# Designing a nanobody against monooxygenase ydhR

The target is the bacterial monooxygenase ydhR: MSVILQFDFELPPEVLGDALTASAQDLAKSITQEPGFIAKIWTENLQTGDAGGLYLFEDEASALKYAEMHSVRAVQMGGVNPRFKIYTVNKTLSGITSGDKFTRILAE

The starting nanobody, numbered sequentially along its chain: QWQLVESGGGLVQAGGSLRLSCTASGRDFIIPLAGWYRQTAGNEREWVAYIFLFGIPIYADSVKGRFTISRDNAKNTVYLQMNSLKPEDTAVYYCAAAFVDKYGRRLGSKFRSWGQGTPVTVSS

Predicted starting complex, target first:
């Protein structure tokens, strides 16, 4: 059953935004090859330095295996305080709140 | 405790070069991120450069092409090679670093630890 992985860490705000886009292209491509990977929305807060993403994985075991590896990799890449939570999706409530439109911001 | 000590500042003529060093003392830490800021009188500290654990650098636009940051993890030292110096580069330069344990958890109460600063004066 598909799960959402919320994975976060901290970087200085100066290295987020366009700087992160420029430096993380190869990382982004490699993530698409991870076992059980389905999708990732990259998220950042330029005020606090929080960075990371919301991932969709095929199952909890795949998400957990990735999160444990990425907790080590995030530090290797300069991140501080890697942390994650794994969620299942309430399909009924998400359907009522138009959850299928979550990715509209990618088209804008 | 973990301390950062800068060195290498001084007086140099415009067009000249200086190499700043910043050494971290202590044990049982990882520095995922280190860098340099600079400050002129009456102004806030301005970011200059960062370097990540595996040596990928990032620079402020004002110093691209003139400054190079590097690190030697065996010595816990970060360097800033400053070339083609201009009078506008005159400032106190501060080393900054994040310190974490082997699990990536922040050591200390703040995201970044700072050195005491090393003055750089570029004369015309």
């Amino acid at each position: 059953m598909s799960v959402i992985l919320q994975f976060d860490f901290e970087l200085p705000p100066e290295v987020l935004g366009d700087a992160l886009t420029a430096s993380a292209q190869d990382l982004a491509k490699s993530i698409t090859q991870e076992p059980g990977f389905i999708a990732k929305i990259w998220t950042e807060n330029l005020q606090t330095g929080d960075a990371g993403g919301l991932y969709l994985f095929e199952d909890e075991a795949s998400a957990l295996k990735y999160a444990e590896m990425h907790s080590v990799r995030a530090v290797q890449m300069g991140g501080v305080n890697p942390r994650f939570k794994i969620y299942t999706v309430n399909k009924t409530l998400s359907g009522i709140t138009s959850g299928d439109k979550f990715t509209r911001i990618l088209a804008e | 405790q973990w301390q950062l000590v800068e060195s290498g500042g001084g007086l140099v003529q415009a067009g000249g070069s200086l190499r700043l060093s910043c050494t971290a003392s202590g044990r049982d830490f990882i520095i995922p991120l280190a860098g340099w800021y600079r400050q002129t009188a009456g102004n806030e500290r301005e970011w200059v450069a960062y370097i990540f654990l595996f040596g990928i650098p990032i620079y402020a636009d004002s110093v691209k092409g003139r400054f190079t940051i590097s690190r030697d993890n065996a010595k816990n030292t970060v360097y800033l090679q400053m070339n083609s110096l201009k009078p506008e580069d005159t400032a106190v330069y501060y080393c900054a670093a994040a310190f974490v344990d082997k699990y990536g958890r922040r050591l200390g109460s703040k995201f970044r630890s700072w050195g005491q600063g090393t003055p750089v004066t570029v004369s015309s």

All structures and binding effects described here are computed predictions, not experimental measurements.

## CDR2 and the target's Q76 to G78

Q: What does F52A do in the binder's CDR2 loop?

A: It is predicted to stabilize the complex greatly, making this the best design so far. Phenylalanine lies against target M77 and G78, while alanine touches only M77. Binder L33 now reaches G78, and binder L53 and F54 gain backbone hydrogen bonds to the backbone of target Q76. Removing the ring probably lets the main chains approach closely enough to pair.

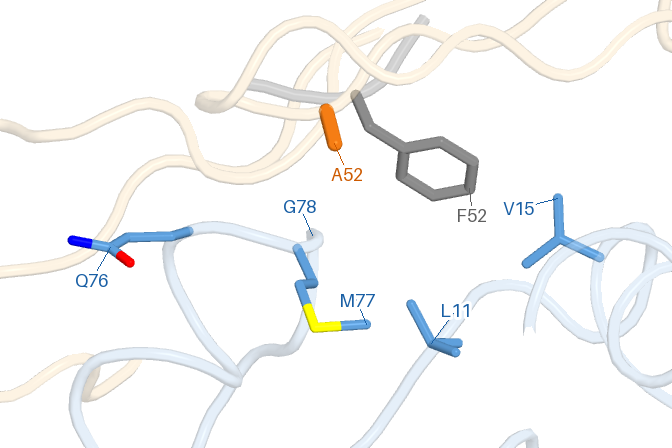
F52A beside target Q76, M77 and G78, with the old side chain gray, the new one orange and target residues blue. In every panel, a dashed line is a polar contact in that particular model; only those that persist from model to model count as bonds in the text.

Q: With A52 in place, what about F54Y, further along CDR2?

A: The predicted effect is neutral, and F54 stays. Either ring rests on target Q76, and the backbone hydrogen bond survives. Tyrosine's added hydroxyl appears to find no partner.

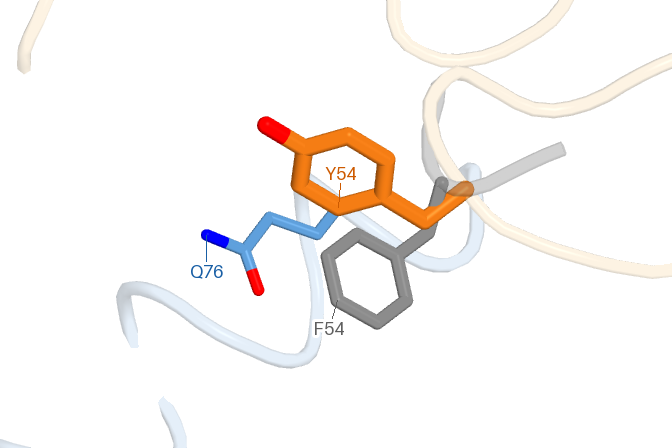
F54Y beside target Q76.

## CDR3 and the backbone of target N81

Q: How does G104Y in CDR3 fare?

A: The predicted effect is strongly negative, so glycine stays. Tyrosine keeps glycine's backbone hydrogen bond with target N81 and adds packing against target V72, V75 and P82, while binder Y50 gains contact with target E14. These gains do not explain the result. The loop may need a backbone shape that glycine adopts most easily.

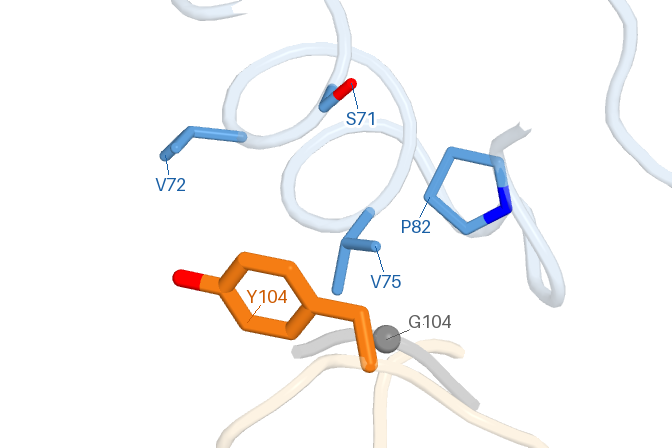
G104Y among target S71, V72, V75 and P82.

Q: What happens with G104M, a flexible side chain at the same position?

A: This too is predicted to destabilize the complex severely and is dropped. Methionine holds the N81 bond and touches target S71, V72, V75 and P82. A ring and a flexible chain fare alike, suggesting that bulk or the loss of glycine is the problem.

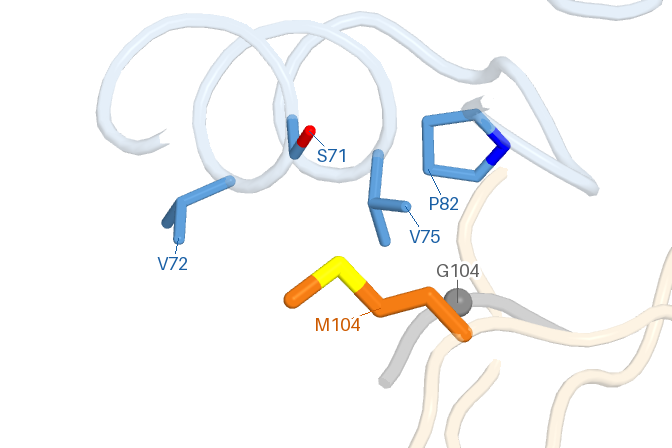
G104M among target S71, V72, V75 and P82.

## Around the target's Q76, E10 and P82

Q: Does L53Y in CDR2 make a difference?

A: Predicted stability hardly moves, and leucine remains. Tyrosine reproduces both the packing and the backbone bond with target Q76, although binder F111 loses touch with target L11. The larger ring seems to offer nothing extra.

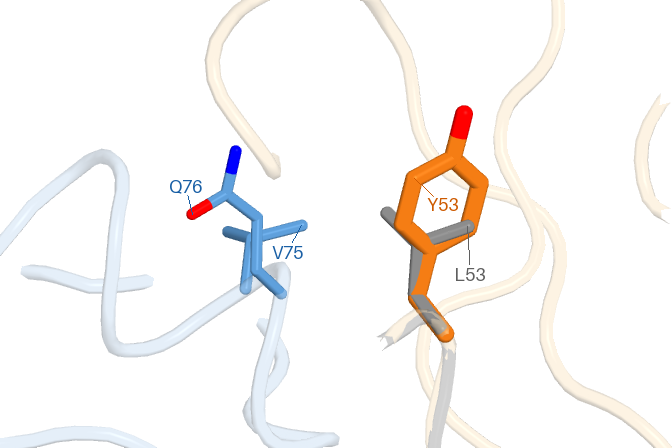
L53Y beside target V75 and Q76.

Q: What comes of F111R in CDR3?

A: It is predicted to stabilize the complex and joins F52A in the best design so far. Phenylalanine covers target E10, L11 and P12. Arginine gives up L11 and P12 but still lies along E10, adding a salt bridge to it and a hydrogen bond to the backbone of target T48. A long, positively charged side chain plausibly suits this acidic spot better.

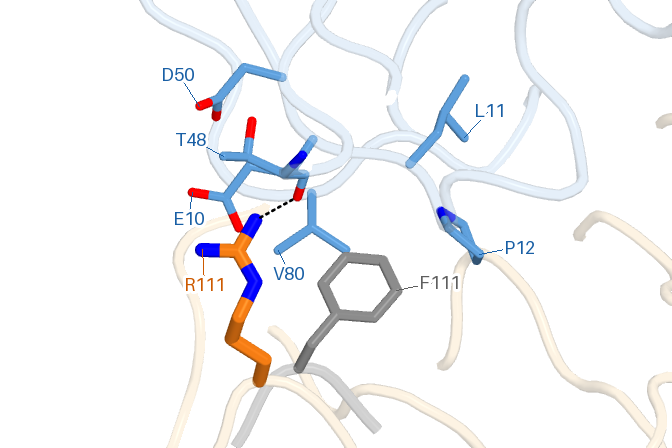
F111R with target E10, L11, P12 and T48.

Q: And R105Q, also in CDR3?

A: The predicted effect is negligible, so the change is left out. Arginine only grazes target N81, whereas glutamine hydrogen-bonds to the backbone of target P82. That bond may simply replace one with water, for little net gain.

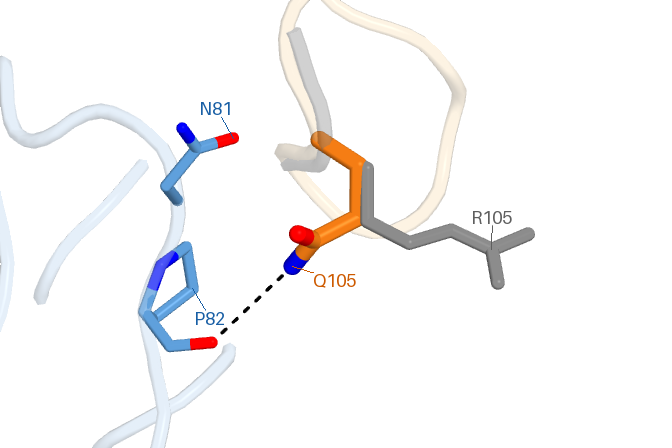
R105Q beside target N81 and P82.

## CDR1 and the target's V75 and G78

Q: How does the complex respond to P32T in CDR1?

A: A large destabilization is predicted, and proline stays. Proline sits against target V75 and G78, but threonine keeps only G78. Farther away, binder W47 and I58 lose their contacts with target E14 and V15, respectively, while binder R112 gains a salt bridge to E14. Threonine's branched side chain may fit awkwardly and shift the whole binder.

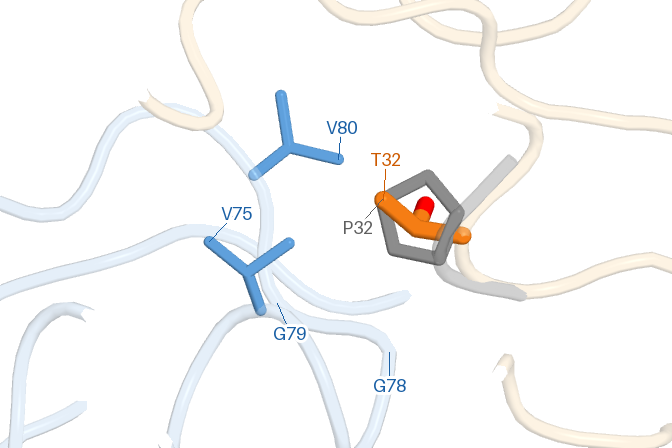
P32T near target V75, G78, G79 and V80.

## The target's E10 to V15 and its surroundings

Q: What does Y50L do in CDR2?

A: It leaves predicted stability about level and is not adopted. Tyrosine leans on target P12 and V15, while leucine only skims target E14 and V15. Binder R112 again pairs with E14, which might offset the lost packing.

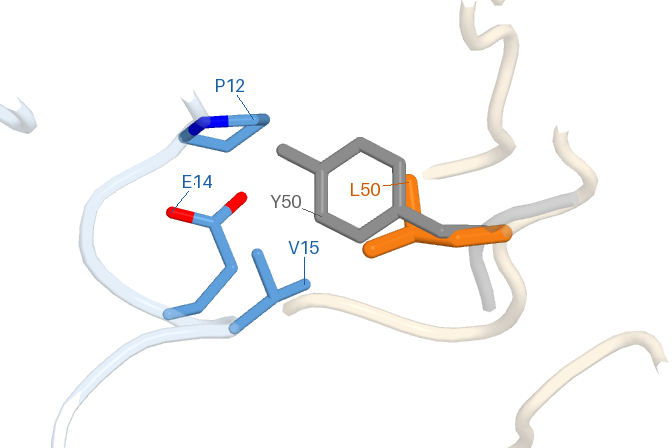
Y50L beside target P12, E14 and V15.

Q: What about A52L+R111K+R112L, spanning CDR2 and CDR3?

A: The predicted effect is sharply negative, and none is kept. L52 still touches target M77, but binder L53 and F54 lose their backbone bonds to target Q76. K111 retains the bond to target T48 without engaging target E10, and L112 loses arginine's faint contact with target P12 and E14. Renewed crowding at position 52 would fit the F52A result, though the blame cannot be assigned to one change.

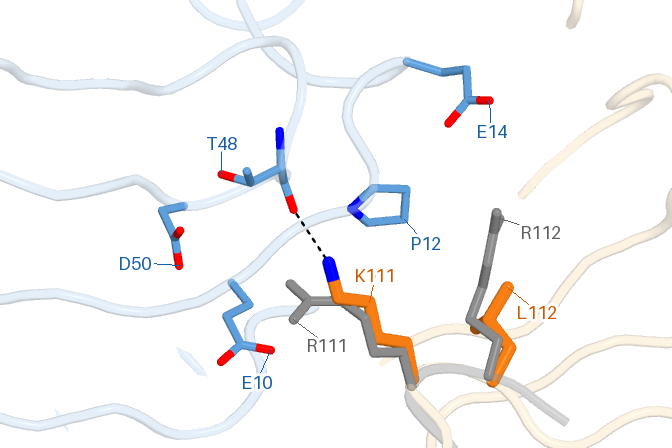
R111K+R112L with target E10, P12, E14 and T48.

Q: How does R106G in CDR3 turn out?

A: It is predicted to destabilize the complex, so arginine remains. The backbone hydrogen bond to target N81 persists, but the salt bridge with target E10 and the packing on target V80 vanish with the side chain. Those losses, perhaps with a floppier loop, are the likely cost.

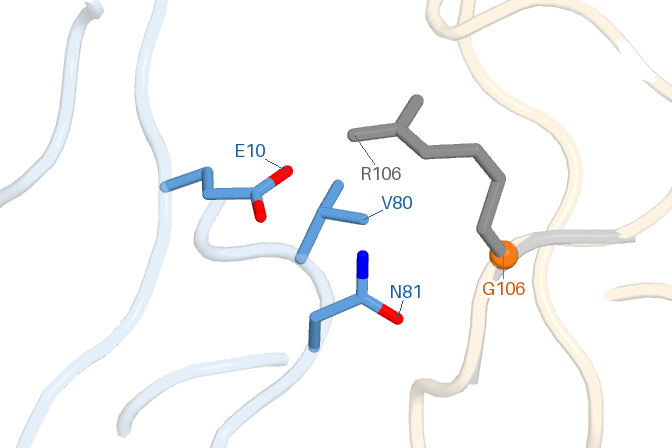
R106G near target E10, V80 and N81.

Q: What follows from L33A+Y103D+R111F, across CDR1 and CDR3?

A: The predicted effect is negative, and the variant is set aside. A33 keeps target G78 but no longer reaches target P12. Y103 brushes target V75 and P82, and D103 only P82. F111 restores the earlier ring packing at the expense of the E10 salt bridge and T48 bond, while binder R112 pairs with target E14. Undoing F111R probably contributes, but the other changes may too.

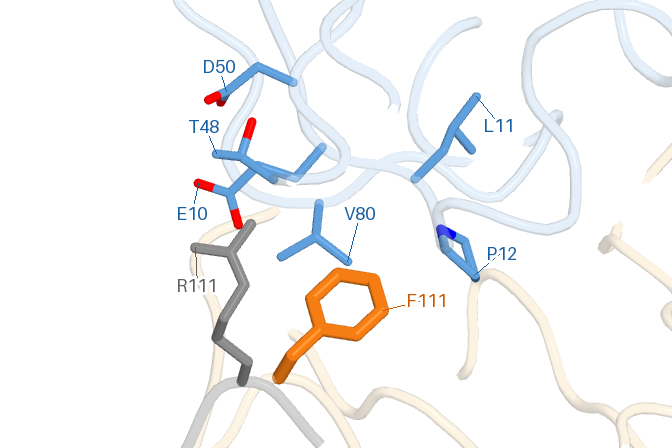
R111F with target E10, L11, P12 and T48.

Q: Does I58V in CDR2 matter?

A: Little changes in predicted stability, and isoleucine stays. The shorter valine falls away from target V15, binder Y50 loses target P12, and binder R112 forms its salt bridge with target E14. The V15 contact at this position looks dispensable.

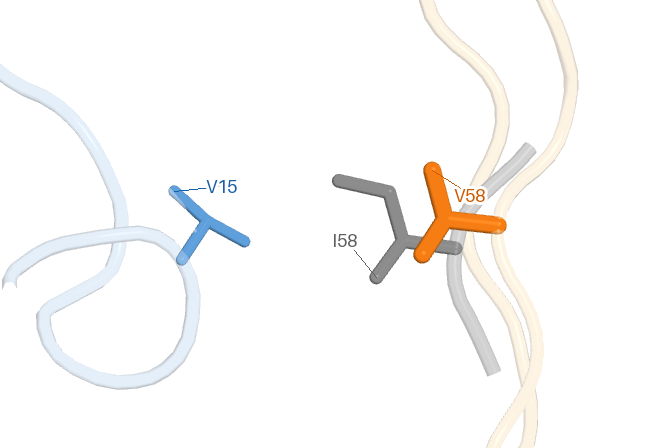
I58V beside target V15.

## CDR2 at the target's Q76, and the other loops

Q: What if CDR2 takes the polar change L53Q?

A: The predicted effect is neutral, so leucine is retained. Glutamine preserves the packing and backbone bond with target Q76 and adds a hydrogen bond to the backbone of target V75, while binder R111 loses its bond to target T48. With leucine, tyrosine and glutamine all comparable, the backbone probably matters most here.

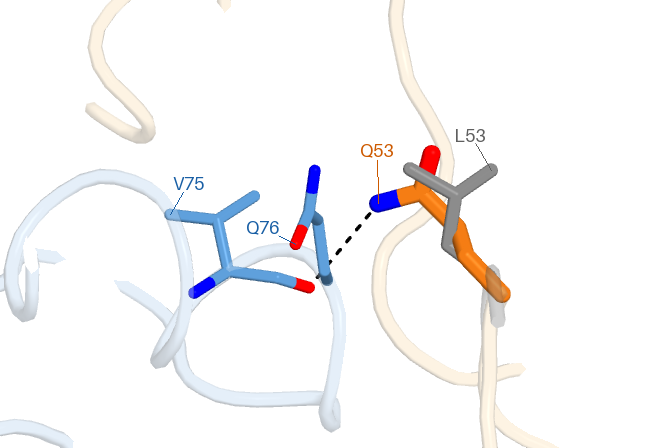
L53Q beside target V75 and Q76.

Q: How does F54N+Y103N+R112F, in CDR2 and CDR3, compare?

A: This combination is predicted to stabilize the complex and becomes the best design so far. N54 keeps the packing and backbone bond with target Q76, and N103 stays peripheral near target P82. F112 settles on target P12, which arginine only brushed.

Elsewhere, binder P32 gains target V80 and binder R111 gains P12. Framework Y37 of the binder loses its hydrogen bond to target E14, and binder R106 comes off V80. Aromatic rings often pack well on proline, so F112 may help, but no variant tests it alone.

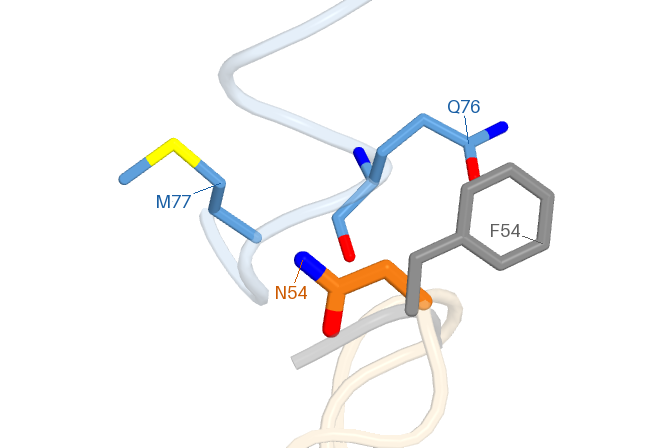
F54N beside target Q76 and M77.

Q: On this new background, what does D28N+A52K+R111P do, with one change in each CDR?

A: It is predicted to destabilize the complex greatly and is discarded. Beforehand, D28 has no lasting target contact, A52 touches target M77, and R111 engages target P12 and T48. The variant cannot be placed reliably on the target, so its contacts are unknown. Lysine might crowd position 52, and proline might distort CDR3.

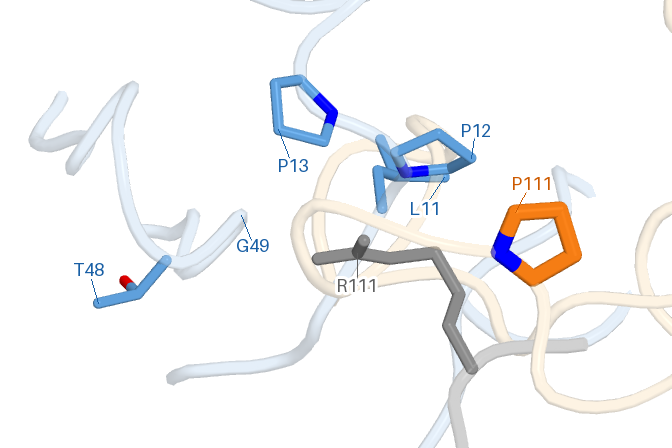
R111P, laid onto the earlier design's pose, near target L11, P12, P13, T48 and G49.

## Around the target's G78 to N81 loop

Q: What is the effect of R105S in CDR3?

A: Essentially none is predicted, and R105 stays. Serine, like arginine, makes only glancing contact with target N81. Together with R105Q, this suggests that the side chain contributes little.

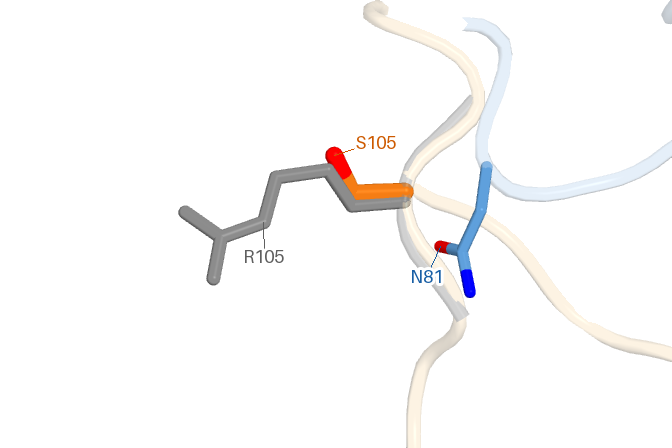
R105S beside target N81.

Q: How does P32S in CDR1 play out?

A: The predicted effect is neutral, and proline is kept. Serine holds target G78, gives up target V75 and V80, and hydrogen-bonds to the backbone of target G79. That bond and an unbranched shape may explain the contrast with threonine, though the two are tested in different backgrounds.

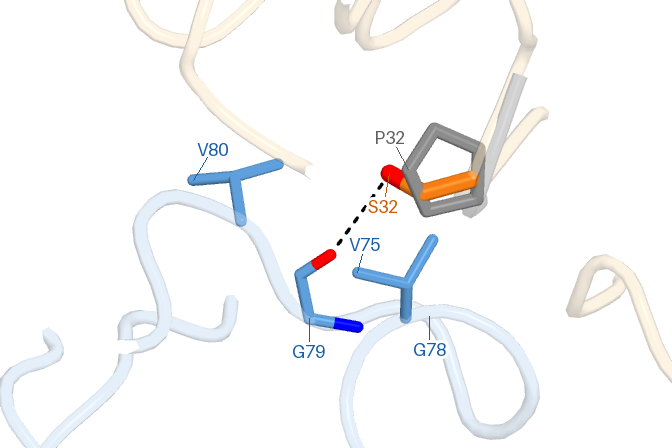
P32S near target V75, G78, G79 and V80.

Q: What about P32G+Y50H+R105P, again touching each CDR?

A: The predicted effect is strongly negative, and the changes are rejected. Beforehand, P32 rests on target V75, G78 and V80, Y50 contacts target P12 and V15 and hydrogen-bonds to E14, and R105 grazes target N81. No trustworthy arrangement emerges for the variant, so contacts cannot explain the result. Removing one proline and adding another could reshape both loops.

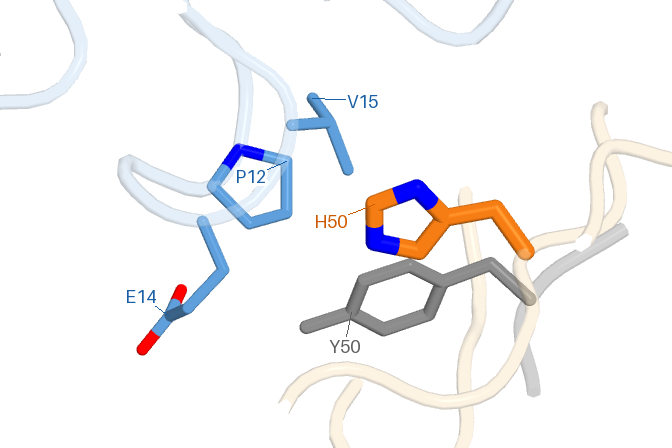
Y50H with target P12, E14 and V15.

## The interface as a whole

The best design overall carries F52A+F54N+Y103N+F111R+R112F and is predicted to form a far more stable complex than the starting nanobody.

Its sequence is: QWQLVESGGGLVQAGGSLRLSCTASGRDFIIPLAGWYRQTAGNEREWVAYIALNGIPIYADSVKGRFTISRDNAKNTVYLQMNSLKPEDTAVYYCAAAFVDKNGRRLGSKRFSWGQGTPVTVSS

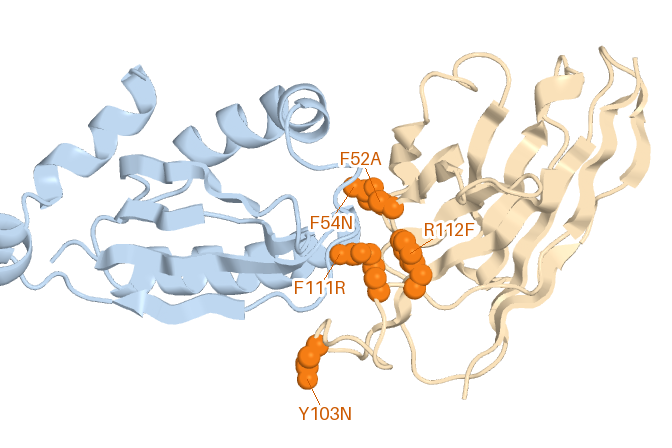
The final complex, with the target pale blue, the binder pale orange and side chains that differ from the start as orange spheres.

Against ydhR, the predictions favor close backbone pairing. Alanine at binder position 52 appears to let positions 53 and 54 bond to the backbone of target Q76, and both tolerate varied side chains. At binder position 104, which pairs with target N81, glycine is strongly favored over tyrosine or methionine despite their added contacts.

Near target E10, the predictions favor arginine at binder positions 106 and 111. In the final model, R106 supplies the salt bridge, while R111 bonds to the backbone of target T48 and rests on target P12. Binder L33, Y50 and F112 surround that proline with nonpolar and aromatic surface, and binder W47 and Y50 meet target E14. Binder P32 and V100 cover target V80, although serine also serves at position 32.

The changes to avoid, by these predictions, are bulk at binder positions 52 and 104, threonine at 32 and removal of the R106 side chain. New prolines in CDR3 also look risky, though they appear only alongside other changes.